# Substitutions in an antibody Fv against a Bacillales DUF2508 family protein

Target, a DUF2508 family protein: MFFRKKAKLQAAYNDQLIQLLEKSRKEWFKHRELLRLSFEPNEELAAQTKMYEACYFFLFREARKRNISIKQ

Starting Fv: VH: QVQLVQSGAEVKKPGSSVKVSCKASGYTDDDYYDSWVRQAPGQGLEYLGIILPSYGIINYNEKFKGRVTITADKSTSTAYMELSSLRSEDTAVYYCARSKLYTPGGGGPYEVWGQGTMVTVSS VL: DVVMTQSPLSLPVTLGQPASISCRSSQSLVDSGGINMLYWFQQRPGQSPRRLIYEASNRDSGVPDRFSGSGSGTDFTLKISRVEAEDVGVYYCMQGLQMPDTFGQGTKLEIK

Folding the sequences together gives this model.
Amino acid sequence: MFFRKKAKLQAAYNDQLIQLLEKSRKEWFKHRELLRLSFEPNEELAAQTKMYEACYFFLFREARKRNISIKQ
Amino acid sequence: QVQLVQSGAEVKKPGSSVKVSCKASGYTDDDYYDSWVRQAPGQGLEYLGIILPSYGIINYNEKFKGRVTITADKSTSTAYMELSSLRSEDTAVYYCARSKLYTPGGGGPYEVWGQGTMVTVSS
Amino acid sequence: DVVMTQSPLSLPVTLGQPASISCRSSQSLVDSGGINMLYWFQQRPGQSPRRLIYEASNRDSGVPDRFSGSGSGTDFTLKISRVEAEDVGVYYCMQGLQMPDTFGQGTKLEIK
Repeated sequence: MFFRKKAKLQAAYNDQLIQLLEKSRKEWFKHRELLRLSFEPNEELAAQTKMYEACYFFLFREARKRNISIKQ
Repeated sequence: QVQLVQSGAEVKKPGSSVKVSCKASGYTDDDYYDSWVRQAPGQGLEYLGIILPSYGIINYNEKFKGRVTITADKSTSTAYMELSSLRSEDTAVYYCARSKLYTPGGGGPYEVWGQGTMVTVSS
Repeated sequence: DVVMTQSPLSLPVTLGQPASISCRSSQSLVDSGGINMLYWFQQRPGQSPRRLIYEASNRDSGVPDRFSGSGSGTDFTLKISRVEAEDVGVYYCMQGLQMPDTFGQGTKLEIK
């Protein structure tokens, strides 16, 4: 029981990590495109783009530490 | 599958305006933007502008500053490009194109194209 | 504006032979994420343009695998491994890094 519960928690954590990674990548690429298409400077949009980029690379490194295969 | 259907061919006199429509079908609630380009007879492609209705973003090619107006009606999934003060050199096929802001494994501008609208400017 | 230069502008090819089209930009097309913002389009006679390649090297859905894109920075190439009759048309490169979007002059591919 104890070992099955631990293995179940580990699988759930890895699944959440993959989902967050995909969400971060989506938001990063989306905001980057919005920034490119904007004619005027947009400090908030630039900051959001940097934030999602940082989140993506942080989560990417976490997934690599756990030997999770990541589609680029 | 998205399709873009443009309004029909137009013949215009110099100094007048033309408004070309581009109606999308098959789209749901995805984030997208619409681009406009033109192609003079025997010539290459030239960017006019873009609109992202959900974000209130519009970008024009500065070459056409003051002559091009791009609008959209989200309720009918239709974008419009209006070109004013027409000259004979504005004779071209006008295209709309649509892209999603994010597509897994594939993305960027001019993903789907309309059939084109021939605009002829002559006396 | 980023200037896009294609060569050759006219490309007669024998059926079944390879074809290669070059595109050069006046400045690097690598974005902040390391992606080359270079796109290839095909325009068959009497038709709208169709995107073939996005981000320098990725084929769009439904594009035959005989089409391939390569290159980085300022130099890019579109290759057709075996030209078929349906490949006749004009091919354009385009940069999508800086507004306004700018296109190459086009390369007209014809069968000898």

The site is a helical stretch of the target leading into a loop at Ser38 and Phe39. It mixes basic residues (Arg25, Lys26, Lys30, Arg32, Arg36) and acidic Glu33 with hydrophobic Trp28, Phe29, Leu34 and Leu37.

H: and L: mark the binder's heavy and light chains, and target residues have no prefix. Numbering is sequential along each chain. All structures and effects on binding are computed predictions, not measurements. Each mutant is made from, and compared with, the parent sequence, meaning the best design so far.

## H:p.Leu101Ile/H:p.Tyr102Asp

In CDR-H3, H:Leu101 rests against Lys30, Glu33 and Leu34, while H:Tyr102 hydrogen-bonds to Arg25 and covers Lys26 and Phe29. Given these substitutions, predicted binding drops sharply. No reliable pose emerges, but losing the aromatic ring or branching position 101 differently may spoil the fit.

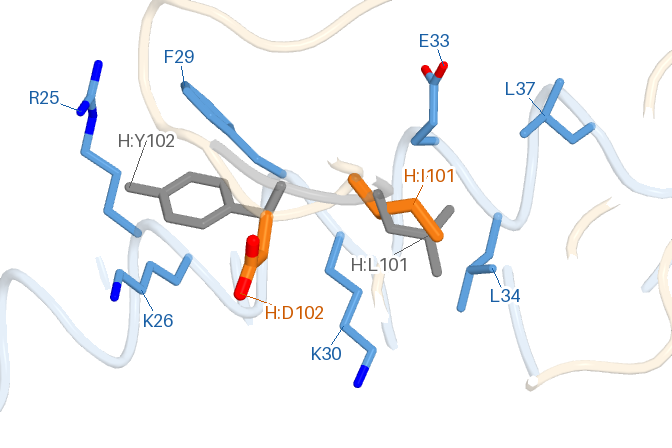
H:p.Leu101Ile/H:p.Tyr102Asp near Arg25, Phe29, Lys30 and Glu33, with old side chains gray, new ones orange and target residues blue. Here and below, any dashes link polar atoms that lie close in one sampled model; some don't hold up in repeat predictions, and the text doesn't count them.

## H:p.Asn59Glu/L:p.Asp31Tyr

H:Asn59 grazes Leu37, Ser38 and Phe39, and L:Asp31 forms a salt bridge with Arg32. The pair is predicted to leave binding essentially unchanged. H:Glu59 meets Phe39, while L:Tyr31 lies against Arg32 and Arg36 and hydrogen-bonds to the Arg32 backbone. These gains may offset the salt bridges lost at both arginines.

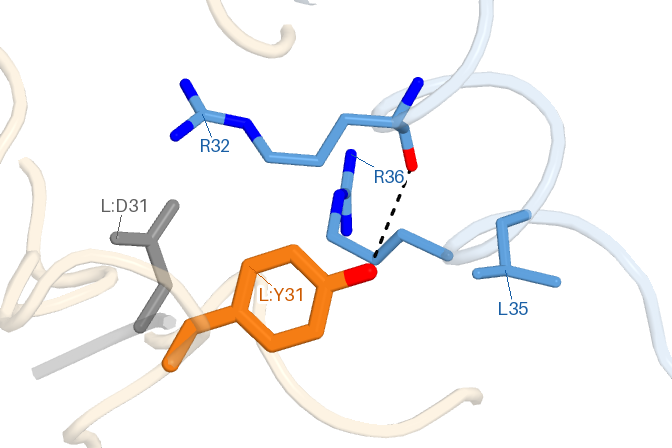
L:p.Asp31Tyr beside Arg32, Leu35 and Arg36.

## H:p.Asp29Ser/H:p.Glu111Gln

Neither original acid touches the target steadily. With both neutralized, the modelled interaction roughly matches that of the parent sequence. The replacements also make no steady contact, which probably explains the tolerance.

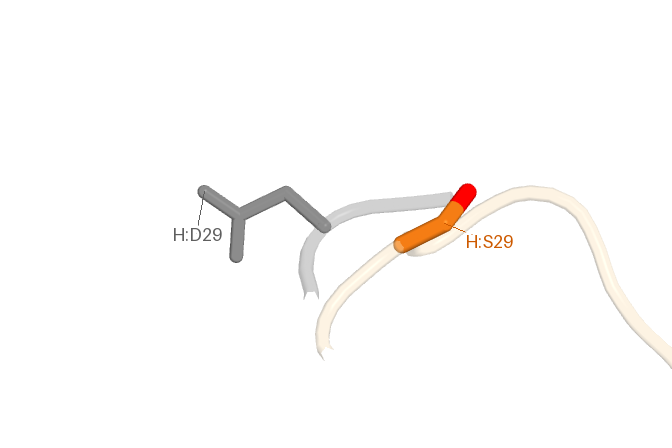
H:p.Asp29Ser, with no target residue close enough to draw.

## H:p.Asp31Trp/H:p.Tyr55His

Both original residues hold Lys30, H:Asp31 by a salt bridge and H:Tyr55 by a hydrogen bond, and the tyrosine also touches Leu34. This mutant is predicted to bind less strongly than the parent sequence. Its placement is uncertain, though tryptophan cannot replace the charge pairing with Lys30.

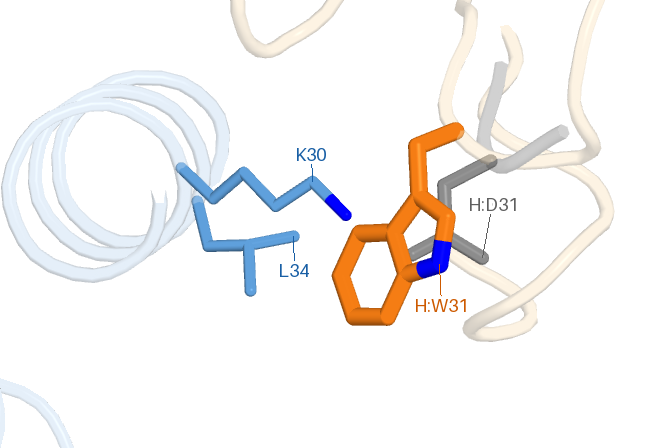
H:p.Asp31Trp beside Lys30 and Leu34.

## H:p.Tyr55Asp/L:p.Gly96Trp/L:p.Leu97Gln

H:Tyr55 contacts Lys30 and Leu34, and the L:Gly96 backbone hydrogen-bonds to Arg36, which L:Leu97 brushes. Should these substitutions be made, recognition is expected to deteriorate greatly. Without a dependable pose, lost Leu34 packing and crowding near Arg36 are only possible causes.

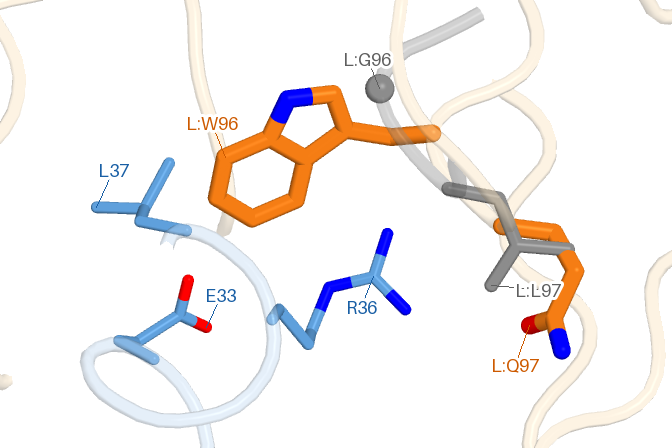
L:p.Gly96Trp/L:p.Leu97Gln near Glu33, Arg36 and Leu37.

## H:p.Asp29Phe/H:p.Ile57Val/L:p.Met99Gln

H:Asp29 has no steady partner, H:Ile57 skims Leu34, Leu37 and Ser38, and L:Met99 leans on Leu37. With these substitutions, computed binding drops. The pose is unresolved, but polar glutamine may suit Leu37 less well than methionine does.

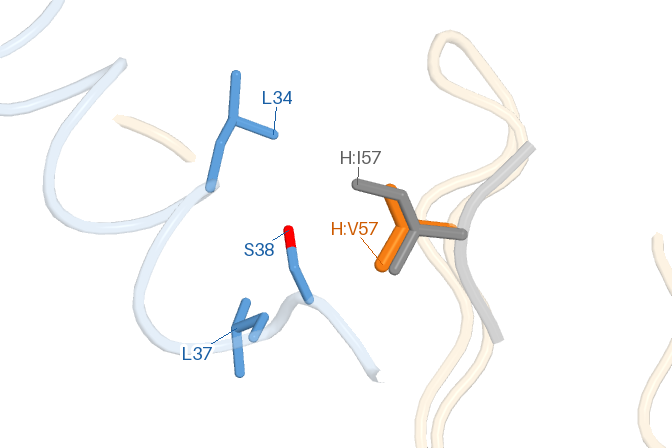
H:p.Ile57Val near Leu34, Leu37 and Ser38.

## H:p.Leu52Thr/L:p.Asp101Glu

H:Leu52 sits against Leu37, and L:Asp101 forms a salt bridge with Arg36. In the computational screen, the pair is predicted to strengthen binding, and it enters the parent sequence.

L:Glu101 keeps the bridge, while H:Thr52 only grazes Leu34 and Leu37. Elsewhere, H:Asp31 gains a bridge to Lys26, H:Ile57 settles against Leu34 and L:Met99 reaches Arg36. A smaller side chain and a longer acid may together let the helix seat better.

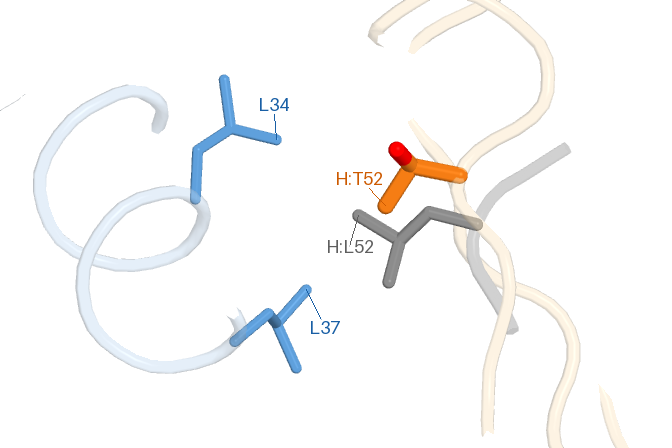
H:p.Leu52Thr beside Leu34 and Leu37.

## H:p.Tyr33Glu/H:p.Tyr55Ile

H:Tyr33 hydrogen-bonds to Arg36 and covers Leu37, and H:Tyr55 does likewise with Lys30 and Leu34. Carrying these substitutions, the binder forms a far weaker predicted interaction. No trustworthy pose results, but both rings are gone, and the new acid may repel Glu33.

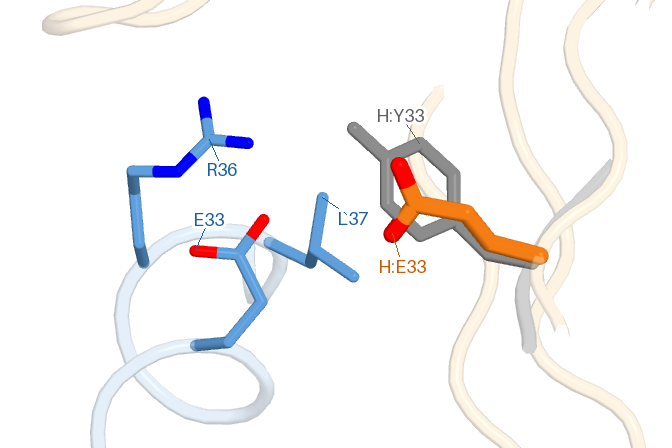
H:p.Tyr33Glu laid onto the parent pose, near Glu33, Arg36 and Leu37.

## H:p.Tyr33Leu/H:p.Leu101Arg

H:Tyr33 engages Arg36 and Leu37, while H:Leu101 lies across Lys30, Glu33 and Leu34. The mutant is computed to bind less strongly. H:Leu33 hardly reaches the helix, H:Arg101 retains only Glu33, and H:Asp31 loses its Lys26 bridge. Thinner central packing probably outweighs a new contact between H:Tyr102 and Lys30.

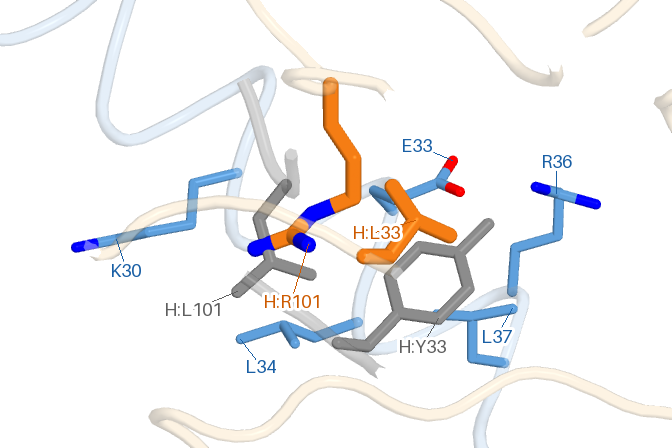
H:p.Tyr33Leu/H:p.Leu101Arg near Lys30, Glu33, Leu34, Arg36 and Leu37.

## H:p.Asn59Ser/L:p.Gly33Glu

H:Asn59 now hydrogen-bonds to the Leu37 backbone and touches Phe39, whereas L:Gly33 has no steady contact. Should both be replaced, recognition is predicted to improve, so this mutant becomes the parent sequence.

H:Ser59 bonds to the backbone of Leu37 and Ser38. L:Glu33 lies against Trp28 and forms a salt bridge with Arg32. Either edge of the interface could supply the gain.

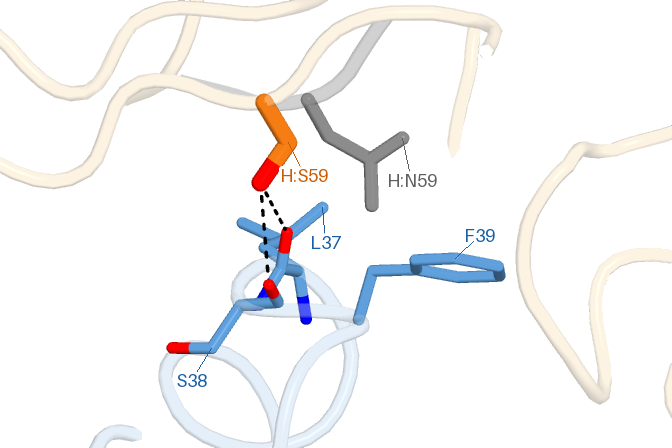
H:p.Asn59Ser beside Leu37, Ser38 and Phe39.

## H:p.Tyr55His/H:p.Ile57Val/L:p.Glu33Ala

H:Tyr55 contacts Lys30 and Leu34, H:Ile57 spans Leu34, Leu37 and Ser38, and L:Glu33 holds Trp28 and Arg32. Given these substitutions, predicted binding stays about level, and the parent sequence stands. H:His55 keeps Leu34, H:Val57 keeps Leu37 and Ser38, and L:Ala33 merely brushes Arg32. The contacts do not explain why the losses cost so little.

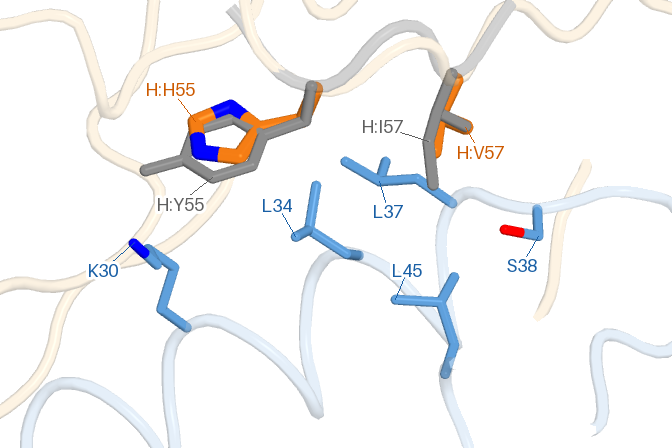
H:p.Tyr55His/H:p.Ile57Val near Lys30, Leu34, Leu37 and Ser38.

## H:p.Ile57Val/L:p.Glu101Leu

H:Ile57 touches Leu34, Leu37 and Ser38, and L:Glu101 pairs with Arg36. The screen predicts that these substitutions weaken binding greatly. L:Leu101 finds no steady partner, and the bonds from H:Tyr33 to Arg36 and L:Asp31 to Arg32 disappear. H:Val57 makes the same contacts as in the previous, tolerated mutant, so removing the acid is the likelier cause.

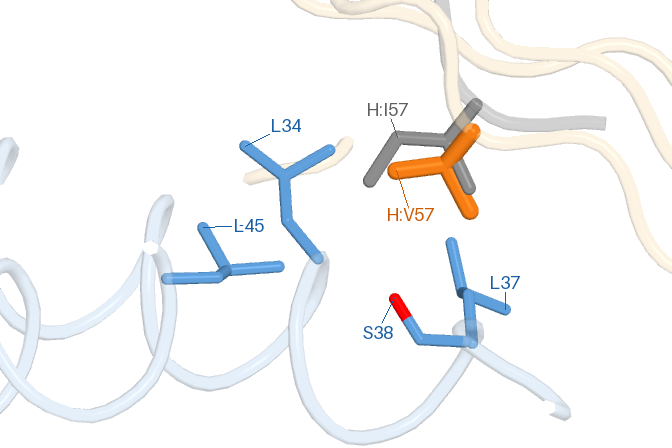
H:p.Ile57Val with Leu34, Leu37, Ser38 and Leu45.

## H:p.Asp31Phe/L:p.Glu33Asp/L:p.Met99Ile

H:Asp31 bridges Lys26 and Lys30, L:Glu33 meets Trp28 and Arg32, and L:Met99 touches Arg36, Leu37 and Phe39. With all three changed, the modelled interaction is far weaker than that of the parent sequence. The pose is unreliable, but depriving the lysines of their acid plausibly contributes.

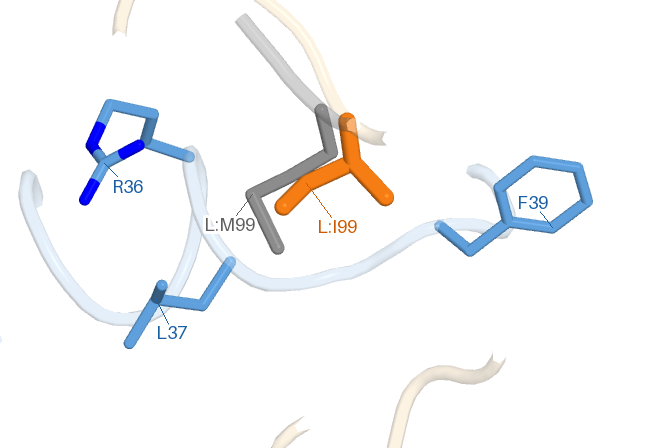
L:p.Met99Ile beside Arg36, Leu37 and Phe39.

## H:p.Tyr33Asn/L:p.Gly96Tyr

H:Tyr33 hydrogen-bonds to Glu33 and Arg36 and covers Leu37, while the L:Gly96 backbone bonds to Arg36. The mutant is expected to bind less strongly. H:Asn33 loses steady contact, and L:Tyr96 takes over the bonds to Glu33 and Arg36. The new ring does not cover Leu37, and H:Ser59 loses its bond there, which may explain the shortfall.

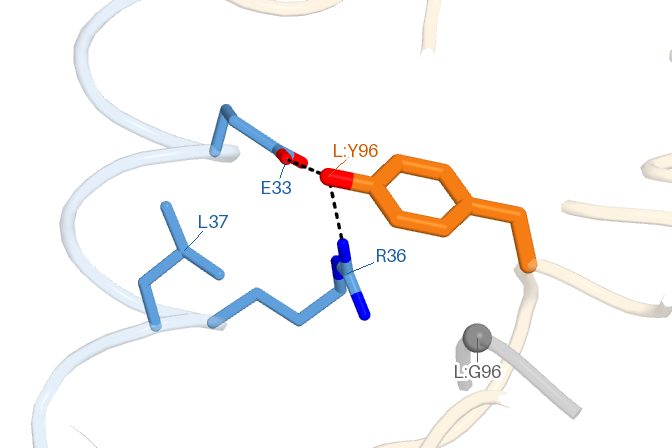
L:p.Gly96Tyr near Glu33, Arg36 and Leu37.

## H:p.Thr103Ser/L:p.Ser32Asp/L:p.Met99Leu

H:Thr103 has no steady contact, L:Ser32 grazes Arg32, and L:Met99 lies against Arg36, Leu37 and Phe39. Should these substitutions be made, predicted recognition improves, and all three are carried forward.

H:Ser103 remains unengaged, L:Asp32 still only grazes Arg32, and L:Leu99 keeps just Leu37. Framework residue H:Glu62 gains contact with Phe39, while H:Thr52 eases off Leu34. Extra negative charge near a basic surface may help, but the contacts give no clear explanation.

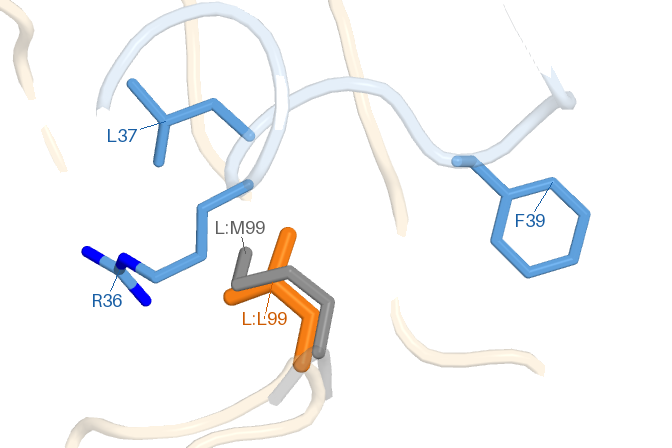
L:p.Met99Leu beside Arg36, Leu37 and Phe39.

## H:p.Asp31Phe/H:p.Tyr33Asp/L:p.Leu99Thr

H:Asp31 pairs with Lys26 and Lys30, and H:Tyr33 bonds to Glu33 and Arg36 while sharing Leu37 with L:Leu99. Given these substitutions, computed binding drops steeply. No pose is convincing, but lost charge pairing and reduced cover for Leu37 are plausible causes.

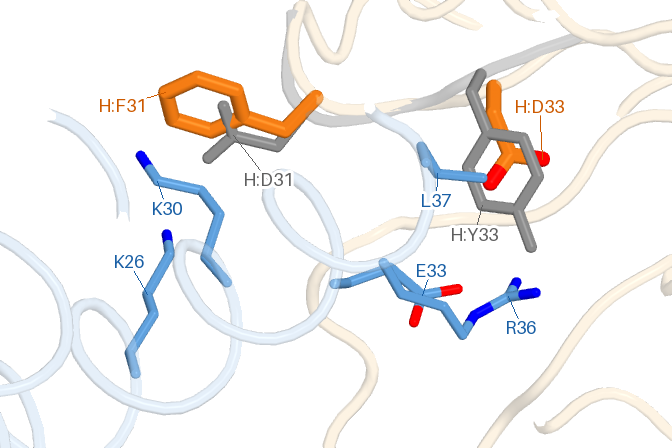
H:p.Asp31Phe/H:p.Tyr33Asp laid onto the parent pose, near Lys26, Lys30, Glu33, Arg36 and Leu37.

## H:p.Asp31Glu/H:p.Thr52Trp/L:p.Leu97Glu

H:Asp31 bridges both lysines, H:Thr52 skims Leu34 and Leu37, and L:Leu97 brushes Arg36. The combination is predicted to weaken binding severely and gives no reliable pose. Bulky tryptophan may crowd the helix, although neither new glutamate can be ruled out.

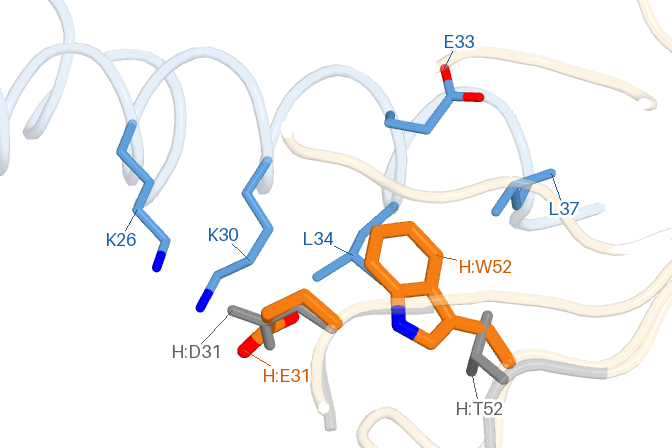
H:p.Asp31Glu/H:p.Thr52Trp laid onto the parent pose, near Lys26, Lys30, Leu34 and Leu37.

## H:p.Tyr33Leu/H:p.Leu101Tyr

H:Tyr33 engages Glu33, Arg36 and Leu37, and H:Leu101 rests on Lys30, Glu33 and Leu34. Carrying this pair, the binder forms a far weaker predicted interaction. H:Tyr101 preserves the packing at its position, but H:Leu33 scarcely reaches the target, and H:Ser59 and H:Glu62 lose their hold around the loop. Loss of H:Tyr33 is the likelier cause.

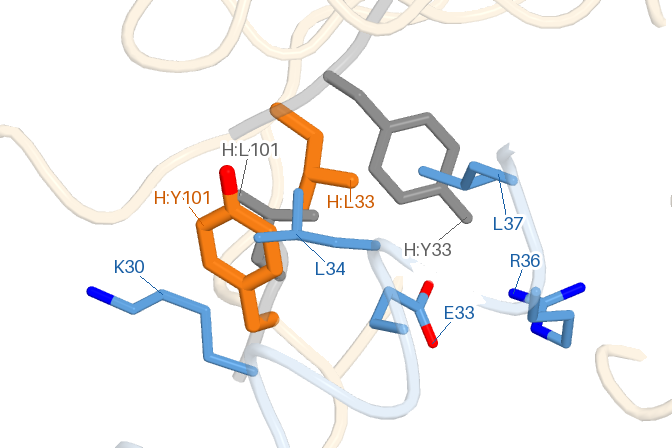
H:p.Tyr33Leu/H:p.Leu101Tyr near Lys30, Glu33, Leu34, Arg36 and Leu37.

## The final design and what the target wants

The best design carries H:p.Leu52Thr/H:p.Asn59Ser/H:p.Thr103Ser and L:p.Ser32Asp/L:p.Gly33Glu/L:p.Met99Leu/L:p.Asp101Glu. Its predicted binding is far better than that of the starting Fv, and its interface is modelled with moderate confidence.

Final Fv: VH: QVQLVQSGAEVKKPGSSVKVSCKASGYTDDDYYDSWVRQAPGQGLEYLGIITPSYGIISYNEKFKGRVTITADKSTSTAYMELSSLRSEDTAVYYCARSKLYSPGGGGPYEVWGQGTMVTVSS VL: DVVMTQSPLSLPVTLGQPASISCRSSQSLVDDEGINMLYWFQQRPGQSPRRLIYEASNRDSGVPDRFSGSGSGTDFTLKISRVEAEDVGVYYCMQGLQLPETFGQGTKLEIK

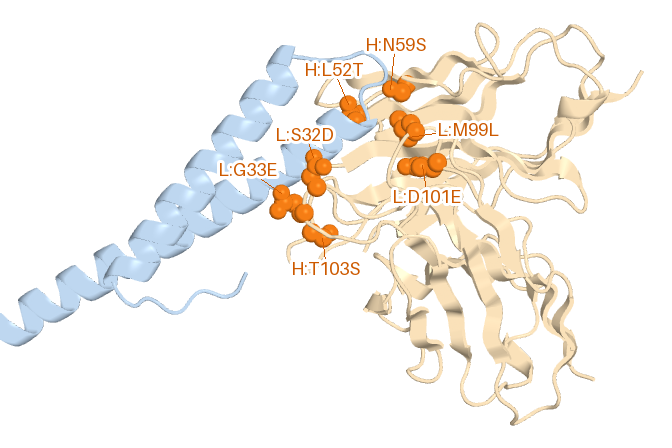
The final complex, with the target pale blue, the binder pale orange and side chains that differ from the start as orange spheres.

The predictions favor acids facing the target's basic residues: H:Asp31 for Lys26 and Lys30, and L:Glu101 for Arg36. The acids near Arg32 appear more replaceable. At the center they favor H:Tyr33, whose ring covers Leu37 while its hydroxyl bonds to Glu33 and Arg36. Every mutant replacing it fares worse.

Hydrophobic H:Ile50, H:Ile57, H:Leu101 and L:Leu99 surround Leu34 and Leu37, and the rings of H:Tyr55 and H:Tyr102 extend the packing along the helix. Small polar residues appear to suit H:52 and H:59, the latter bonding to the target backbone.

The predictions argue against removing the charge at H:31 or L:101, replacing interface tyrosines with acids, making L:99 polar, or adding bulk at H:52 or L:96. Because every mutant combines substitutions, each of these preferences is an inference.